Scientist: The target is a response regulator receiver domain-containing protein from Pseudomonadota: MTAAPKRLEGRTVLVVEDNAEIAFELASILEEAGAAVVGPVASVQSAYDQMGDRAIETALLDVTLRNNETAFPLADALAAQRIPFVFISGQSSALMPPRYRDRAFLNKPYKSEEVIEVVLASLQAGTSPD

The starting nanobody, numbered sequentially along the chain, is: EVQLVESGGGLVQAGGSLRLSCAASGRTDSIFYIGWFRQAPGKERTFVARINWLRGSTYYADSVKGRFTISRDNAKNTVYLQMNSLKPEDTAIYYCAALSYDDIEFGYSYWGQGTQVTVSS

Predicted complex (target, then binder):
């Protein structure tokens, strides 16, 4: 039992993304790094349903979801609970509400290492809602 | 579009073992996860274990880790839950469920009918 632990071993990450190929790619990247994935889910309501009583430690949130829904209400709820998160977008962070403009951000397209690094960084800032 | 059939439930004494099976059919190429869930009398359904259909990676609830093993047989499109060192608190209806690419909500939308596991003291 001498193998080094995977970089996200034992960590629990919520994934909210409405593009199926991207959602399942993210889940696979996180699992390969040792994380447990809550989701992936395509909506804020499904995220609430799957969180239930499972503690999550961080989240990857697509900024825009289907039917003109955004992830901001979920981000607000996570911030209120002091759970960190990272936004994913194909667009500039300058389009974010002021309260989230300096929040960690993952641009599409991304590499697997970028996903792992941004999640690790969010966990290190774990008591900060921003 | 995914059909799931559980089997292997029954009555077993504490400390015993049981193996559950979940046979998948239909659009099995769309499956991302197969999971086992259980529901004890008067309680909410809870997660037990899951396996990534293609990659084989596994994840377990803390209450079963080290006692239960989830595995798959690709040739038979079947997932197994080997349950060892069974305790009376493992008594529940066990459900197999699939999380599938073709479900617009990406939740566990395909469920079996459940199989009863009863562990006597």
């Amino acid at each position: 039992m001498t193998a080094a632990p995977k970089r996200l071993e034992g960590r629990t990450v919520l994934v909210v993304e409405d593009n199926a190929e991207i959602a399942f790619e993210l889940a696979s990247i996180l699992e390969e790094a040792g994380a447990a994935v809550v989701g992936p889910v395509a909506s804020v309501q499904s995220a609430y349903d799957q969180m239930g009583d499972r503690a999550i430690e961080t989240a990857l949130l697509d900024v825009t979801l289907r039917n003109n829904e955004t992830a901001f209400p979920l981000a607000d709820a996570l911030a209120a609970q002091r759970i960190p998160f990272v936004f994913i977008s194909g667009q500039s962070s300058a389009l974010m509400p002021p309260r989230y403009r300096d929040r960690a951000f993952l641009n599409k397209p991304y590499k697997s290492e970028e996903v792992i690094e941004v999640v690790l960084a969010s966990l290190q800032a774990g008591t900060s809602p921003d | 579009e995914v059909q799931l059939v559980e089997s292997g439930g029954g009555l077993v004494q504490a400390g015993g073992s049981l193996r559950l099976s979940c046979a998948a059919s239909g659009r099995t190429d769309s499956i991302f996860y197969i999971g086992w869930f259980r529901q004890a009398p008067g309680k909410e359904r809870t997660f037990v274990a899951r396996i990534n259909w293609l990659r084989g990676s596994t994840y377990y609830a803390d209450s079963v880790k080290g006692r239960f093993t989830i595995s798959r047989d690709n040739a038979k499109n079947t997932v197994y839950l080997q349950m060892n060192s069974l305790k009376p608190e493992d008594t529940a209806i066990y459900y197999c469920a699939a999380l599938s690419y073709d479900d617009i909500e990406f939740g566990y939308s395909y469920w079996g009918q459940g199989t009863q596991v009863t562990v006597s003291s």

Colleague: Every structure and binding outcome here is a computer prediction, not a measurement.

Scientist: Were the binder to carry S57F, how would it fare against the target?

Colleague: It is predicted to bind far better, so this mutant becomes the parent. In CDR2, Ser57 hydrogen-bonds to the target's helical Glu31. Phe57 gives up that bond but lies against both Glu31 and Glu32, and the binder's Arg50 gains a hydrogen bond to the backbone of target Gly39. Glutamate has a nonpolar stem beneath its charge, and covering those stems may be worth more than the lost bond.

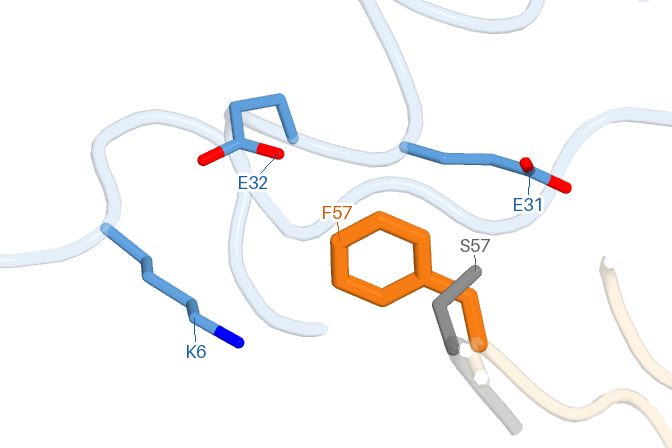
S57F beside target Lys6, Glu31 and Glu32, with the old side chain gray, the new one orange and target residues blue. Only one of the repeated predictions is pictured each time, with dashes for its possible hydrogen bonds; the text counts only contacts that most of the models share.

Scientist: If Y33R were the only difference from the parent, would binding remain the same?

Colleague: No, it is expected to fall sharply. Tyr33, in CDR1, rests against the target's Glu31 and hydrogen-bonds to it. Arginine could in principle pair with that acid, yet no reliable complex emerges. A flexible positive side chain apparently cannot replace the rigid ring and its hydroxyl.

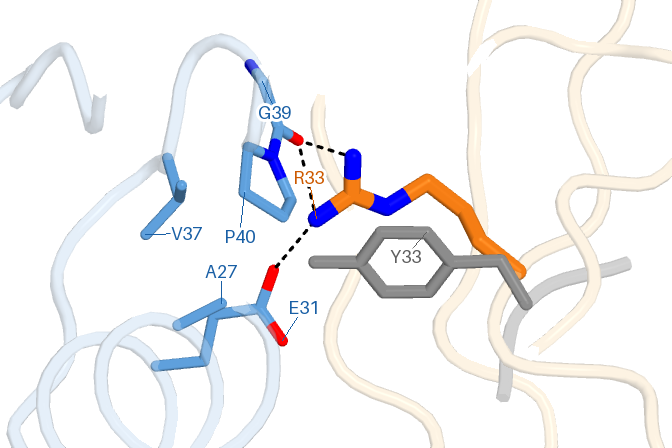
Y33R with target Ala27, Glu31, Val37, Gly39 and Pro40.

Scientist: How does Y101R+F106M stack up against the parent?

Colleague: Ahead of it in predicted binding, and both CDR3 mutations carry forward. Arg101 touches the target's Phe24, as Tyr101 does. Met106 takes over the same largely nonpolar patch from Phe106: target Ala20, Ala23, Phe24, Pro40, Val41 and Ala42. Flexible methionine might fit there more comfortably, but the unchanged contacts don't explain the gain, and neither mutation can take the credit alone.

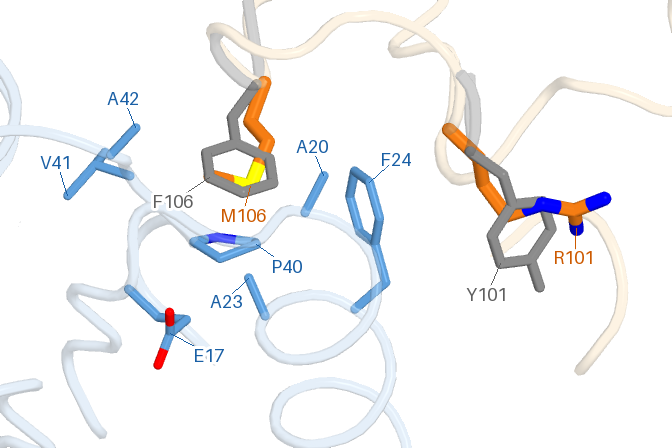
Y101R+F106M with target Ala20, Ala23, Phe24, Pro40, Val41 and Ala42.

Scientist: After N52A+E105Q, does the binder attach better than before?

Colleague: No, it attaches far less well in the model, with no dependable bound arrangement. In the parent, CDR2's Asn52 hydrogen-bonds to the target's Glu31, and CDR3's Glu105 forms a salt bridge with Arg66 in a target loop. Alanine cannot make that hydrogen bond and glutamine lacks the charge, so either loss, or both, could be responsible.

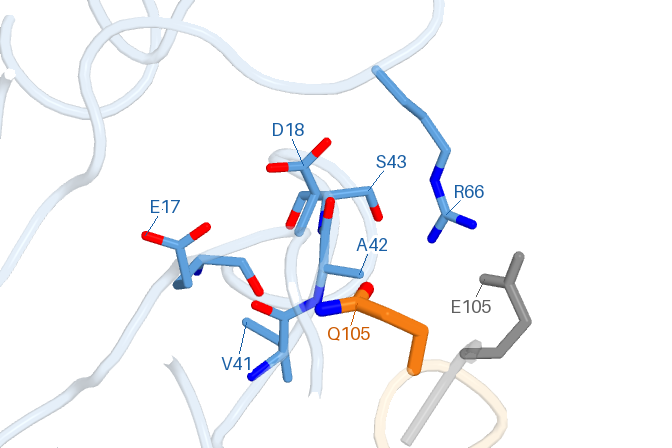
E105Q laid onto the parent's pose, with target Glu17, Asp18, Val41, Ala42 and Arg66.

Scientist: Suppose the binder carries Y33R+F57S. How does it fare?

Colleague: Likely far worse than the parent. The mutant removes two binder rings that lie against the target's Glu31, along with the Tyr33 hydrogen bond, and the model cannot place it convincingly. Y33R alone is already very damaging in the earlier parent, so this says little about the serine.

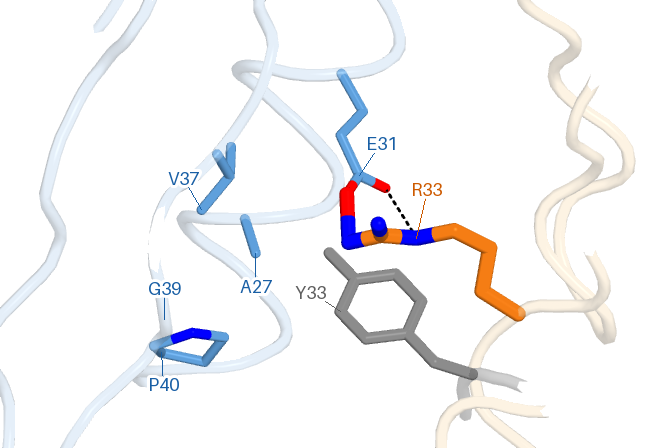
Y33R from the double mutant, with target Ala27, Glu31, Val37, Gly39 and Pro40.

Scientist: With F57A as the only change, would binding stay the same?

Colleague: No, the prediction is that it decreases. The binder's Ala57 still touches target Glu31 but loses the contact that Phe57 makes with Glu32. A methyl group is nonpolar, but it seems too small to cover both glutamates.

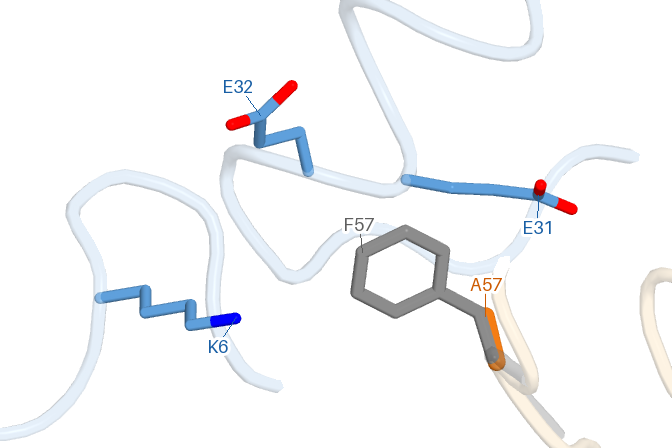
F57A with target Lys6, Glu31 and Glu32.

Scientist: Where does F32R stand relative to the parent?

Colleague: Far behind on computed binding. Phe32, in CDR1, nestles against Phe24 and Ala27 on the target's helix, whereas the arginine mutant finds no trustworthy placement. That nonpolar surface suits an aromatic ring and probably offers little compensation for burying a charge.

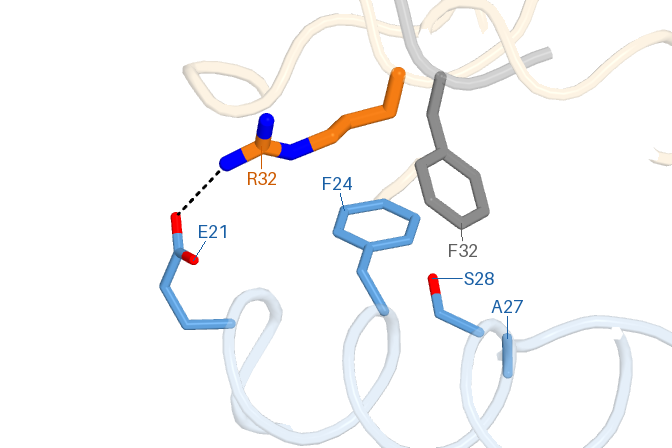
F32R with target Glu21, Phe24, Ala27 and Ser28.

Scientist: Does F57Y+S100T make the binder attach better?

Colleague: No, it is predicted to attach less well. Tyr57 keeps the ring's contacts with target Glu31 and Glu32 and adds a hydrogen bond to Glu32. In CDR3, Thr100 only grazes the target's Phe24, just like Ser100. The contacts don't account for the decline, and either mutation could cause it. An added hydrogen bond is no guarantee of a better design.

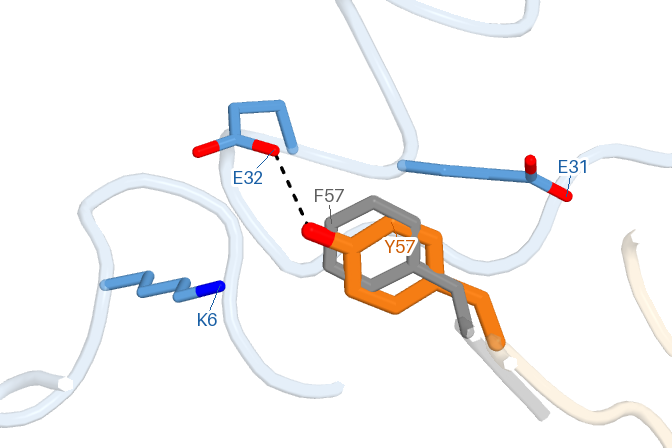
F57Y with target Lys6, Glu31 and Glu32.

Scientist: Were the binder to carry F32Y+F57R, how would it do?

Colleague: Far worse than the parent, by the prediction. Tyr32 holds on to the target's Phe24 but loses Ala27. Arg57 lies against target Glu31 and hydrogen-bonds to its backbone, but it loses Glu32 and brings a positive charge close to the target's Lys6. Repulsion and poorer nonpolar contact are both plausible causes, and this mutant cannot separate them.

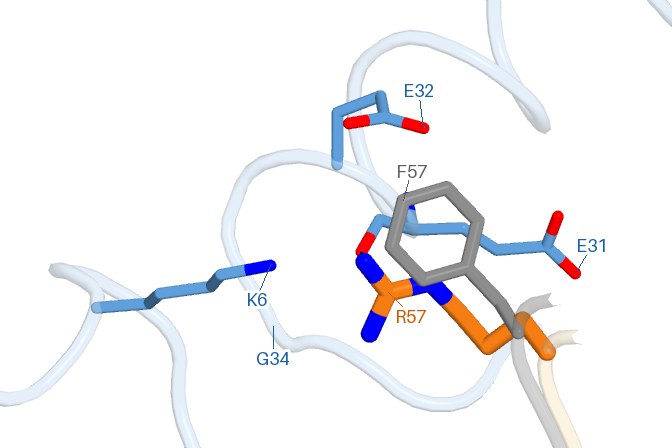
F57R with target Lys6, Glu31, Glu32 and Gly34.

Scientist: If Y33F were the sole difference, would binding be unchanged?

Colleague: No, modelled binding drops steeply, and the complex becomes uncertain. Phenylalanine keeps the ring of the binder's Tyr33 and lacks only the hydroxyl that bonds to target Glu31. Taken with Y33R, this suggests that the position needs both the ring and a precisely placed hydrogen-bond donor.

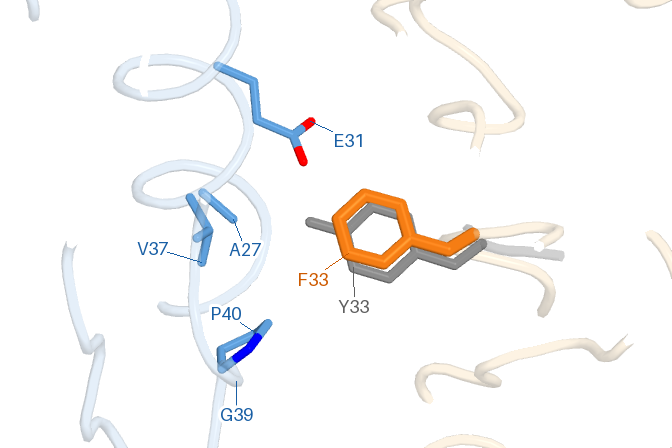
Y33F with target Ala27, Glu31, Val37, Gly39 and Pro40.

Scientist: How does R50G compare with the parent?

Colleague: It trails far behind in predicted binding. CDR2's Arg50 forms a salt bridge with the target's Glu31 and hydrogen-bonds to the backbone of target Val37 and Gly39. Glycine can do none of this, and no credible complex results. Arg50 does sit near the like-charged target Arg54, but tying together the target's helix, strand and loop appears to outweigh that cost.

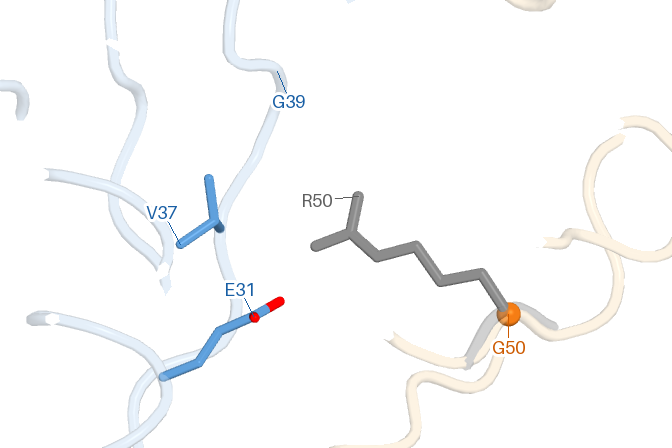
R50G laid onto the parent's pose, with target Glu31, Val37 and Gly39.

Scientist: After F57G, does the binder attach any better?

Colleague: No, it is expected to attach far less well. Gly57 has no lasting contact with the target, leaving Glu31 and Glu32 without the ring's cover. CDR3 changes too: the binder's Met106 loses target Ala20, Ala23 and Phe24, while its Ile104 picks up target Phe24, Pro40 and Ala42. The ring may therefore help seat the whole nanobody, though glycine's flexibility could also contribute.

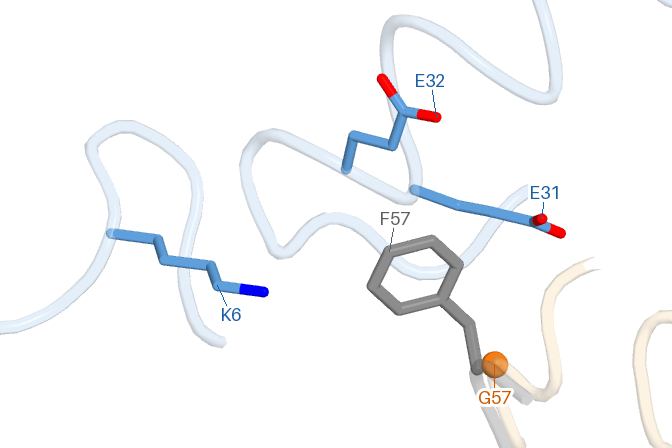
F57G with target Lys6, Glu31 and Glu32.

Scientist: How would a binder with R101T fare?

Colleague: Likely on par with the parent, which keeps Arg101. Threonine touches the target's Phe24, as arginine and the original tyrosine do. Neither length nor positive charge seems essential at this CDR3 position.

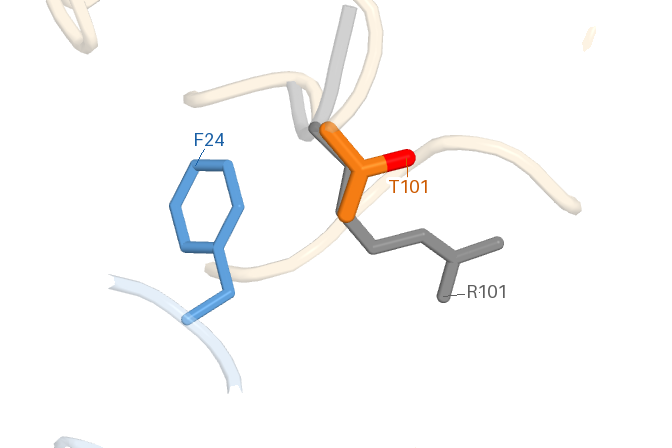
R101T with target Phe24.

Scientist: If only Y59H were changed, would binding remain the same?

Colleague: Yes, roughly the same in the prediction, so Tyr59 stays. This CDR2 residue leans on the target's Ala36, in a strand, and Arg54, in a loop. Histidine preserves both contacts and adds a hydrogen bond to Arg54 without clear benefit. A flat ring may be what matters most here.

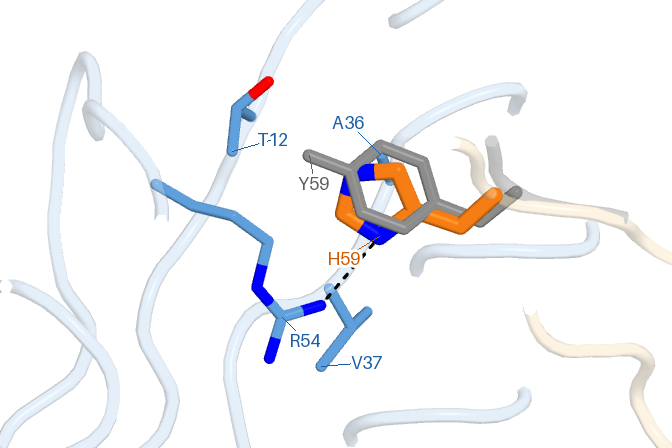
Y59H with target Thr12, Ala36, Val37 and Arg54.

Scientist: How does F57S on its own stack up?

Colleague: Far behind the parent in modelled binding. Restoring the binder's serine brings back the hydrogen bond to target Glu31 but sacrifices the ring's contact with Glu31 and Glu32. Serine fares even worse against the parent than alanine does, which suggests that nonpolar coverage is more useful here than a small polar group.

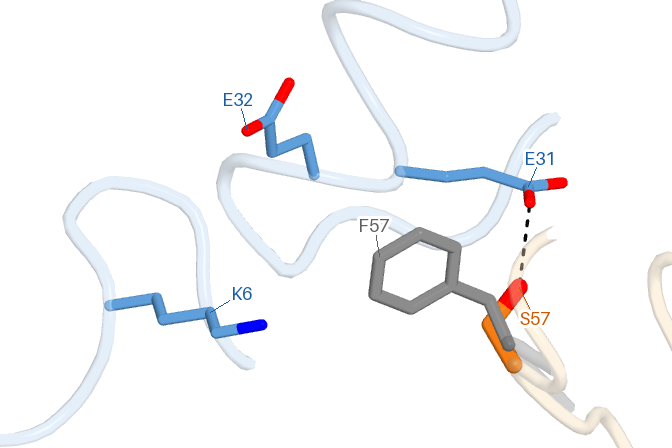
F57S with target Lys6, Glu31 and Glu32.

Scientist: With Y59K, does the binder attach better than before?

Colleague: No, predicted attachment is far weaker, and the model settles on no convincing complex. Lysine removes the ring that meets target Ala36 and Arg54, and it would put a positive charge near that arginine. Since histidine is tolerated, the trouble probably lies in the charge, the missing ring, or both.

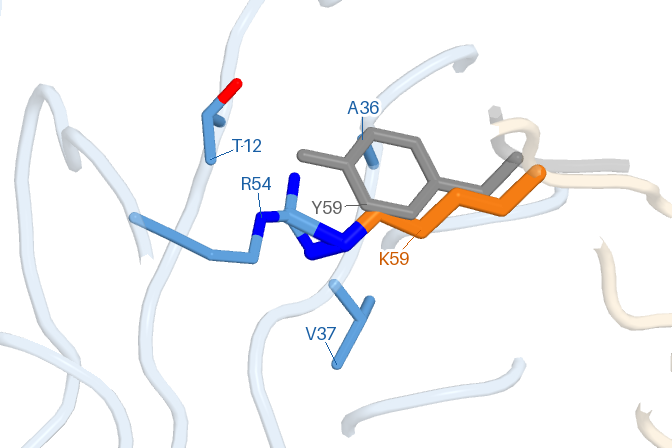
Y59K with target Thr12, Ala36, Val37 and Arg54.

Scientist: Were the binder to carry G107Q, how would it fare?

Colleague: Likely better, and this mutant becomes the parent. Neither glycine nor glutamine at this CDR3 position touches the target consistently, so direct contacts don't explain the gain. Glutamine allows less backbone freedom and might steady the loop beside the binder's Met106, but that is conjecture.

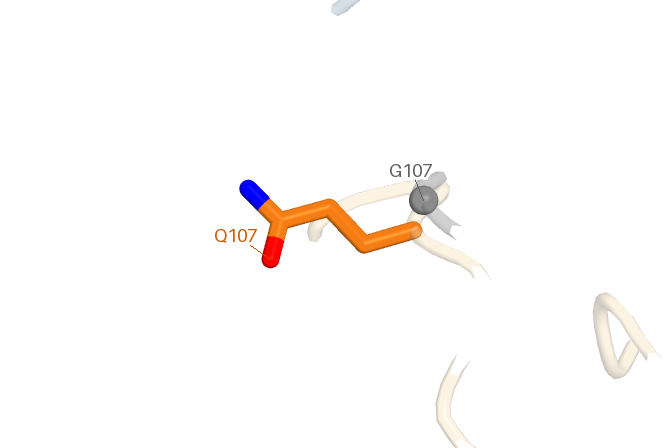
G107Q, with no target residue close enough to be drawn.

Scientist: If Y33F+I104M were the only differences from this parent, would binding hold?

Colleague: No, it is computed to fall a long way, with no reliable placement on the target. Phe33 again lacks the hydroxyl for target Glu31. CDR3's Ile104 hydrogen-bonds to target Arg66 through its backbone, which methionine could in principle do too. Y33F alone is very damaging in the previous parent and may suffice here, so the effect of I104M remains unknown.

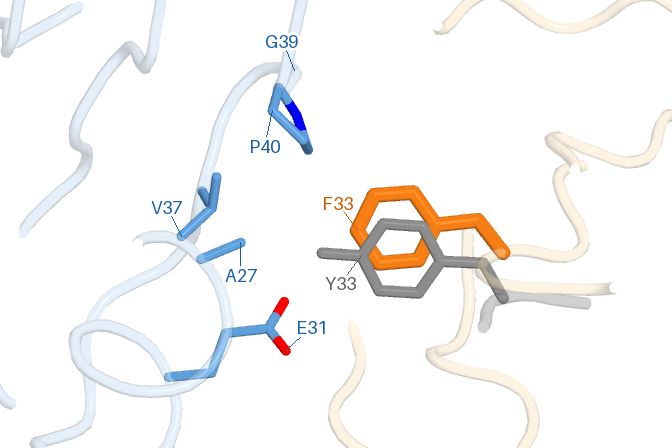
Y33F from the double mutant, with target Ala27, Glu31, Val37, Gly39 and Pro40.

Scientist: Which design comes out best overall?

Colleague: The one carrying S57F+Y101R+F106M+G107Q. It is predicted to bind far better than the starting nanobody, with moderate confidence in the modelled interface. Its sequence is: EVQLVESGGGLVQAGGSLRLSCAASGRTDSIFYIGWFRQAPGKERTFVARINWLRGFTYYADSVKGRFTISRDNAKNTVYLQMNSLKPEDTAIYYCAALSRDDIEMQYSYWGQGTQVTVSS

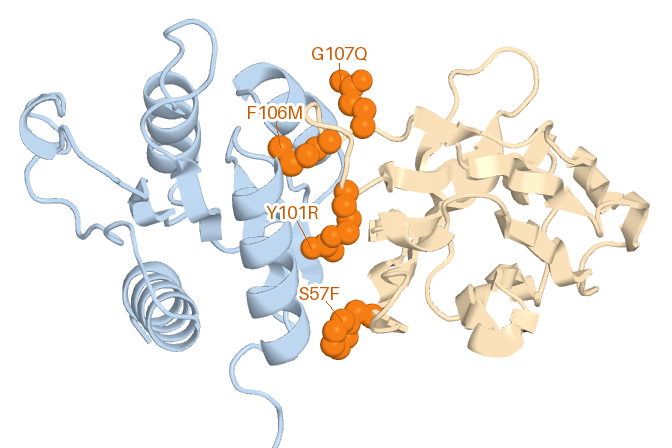
The final complex, with the target pale blue, the binder pale orange and side chains that differ from the start as orange spheres.

Scientist: What does this target want from a binder?

Colleague: The predictions favor surrounding the target's Glu31 with a salt bridge from Arg50, hydrogen bonds from Tyr33 and Asn52, and a phenylalanine at binder position 57 that also covers target Glu32. The binder's Arg55 pairs with Glu32 as well. The evidence is clearest for Tyr33, Arg50 and Phe57, since Asn52 changes only alongside another mutation.

Around the target's Phe24, they favor nonpolar side chains: the binder's Phe32 and Leu99, with Met106 reaching across to the target's Pro40 to Ala42 loop. A ring at binder position 59, tyrosine or histidine, suits target Ala36 and Arg54, and framework Phe47 also meets Arg54. Target Arg66 is held by the binder's Glu105 and the backbone of Ile104, though neither is tested alone. Binder position 101 looks tolerant, and glutamine is favored over glycine at 107 despite making no consistent contact.

The predictions argue against shrinking binder residue 57, removing the Tyr33 hydroxyl or the Arg50 side chain, and replacing the rings at 32, 33 or 59 with positive charges. Although the target's helix carries acids, the modelled interface favors well-placed rings and hydrogen-bond donors over simply adding opposite charge.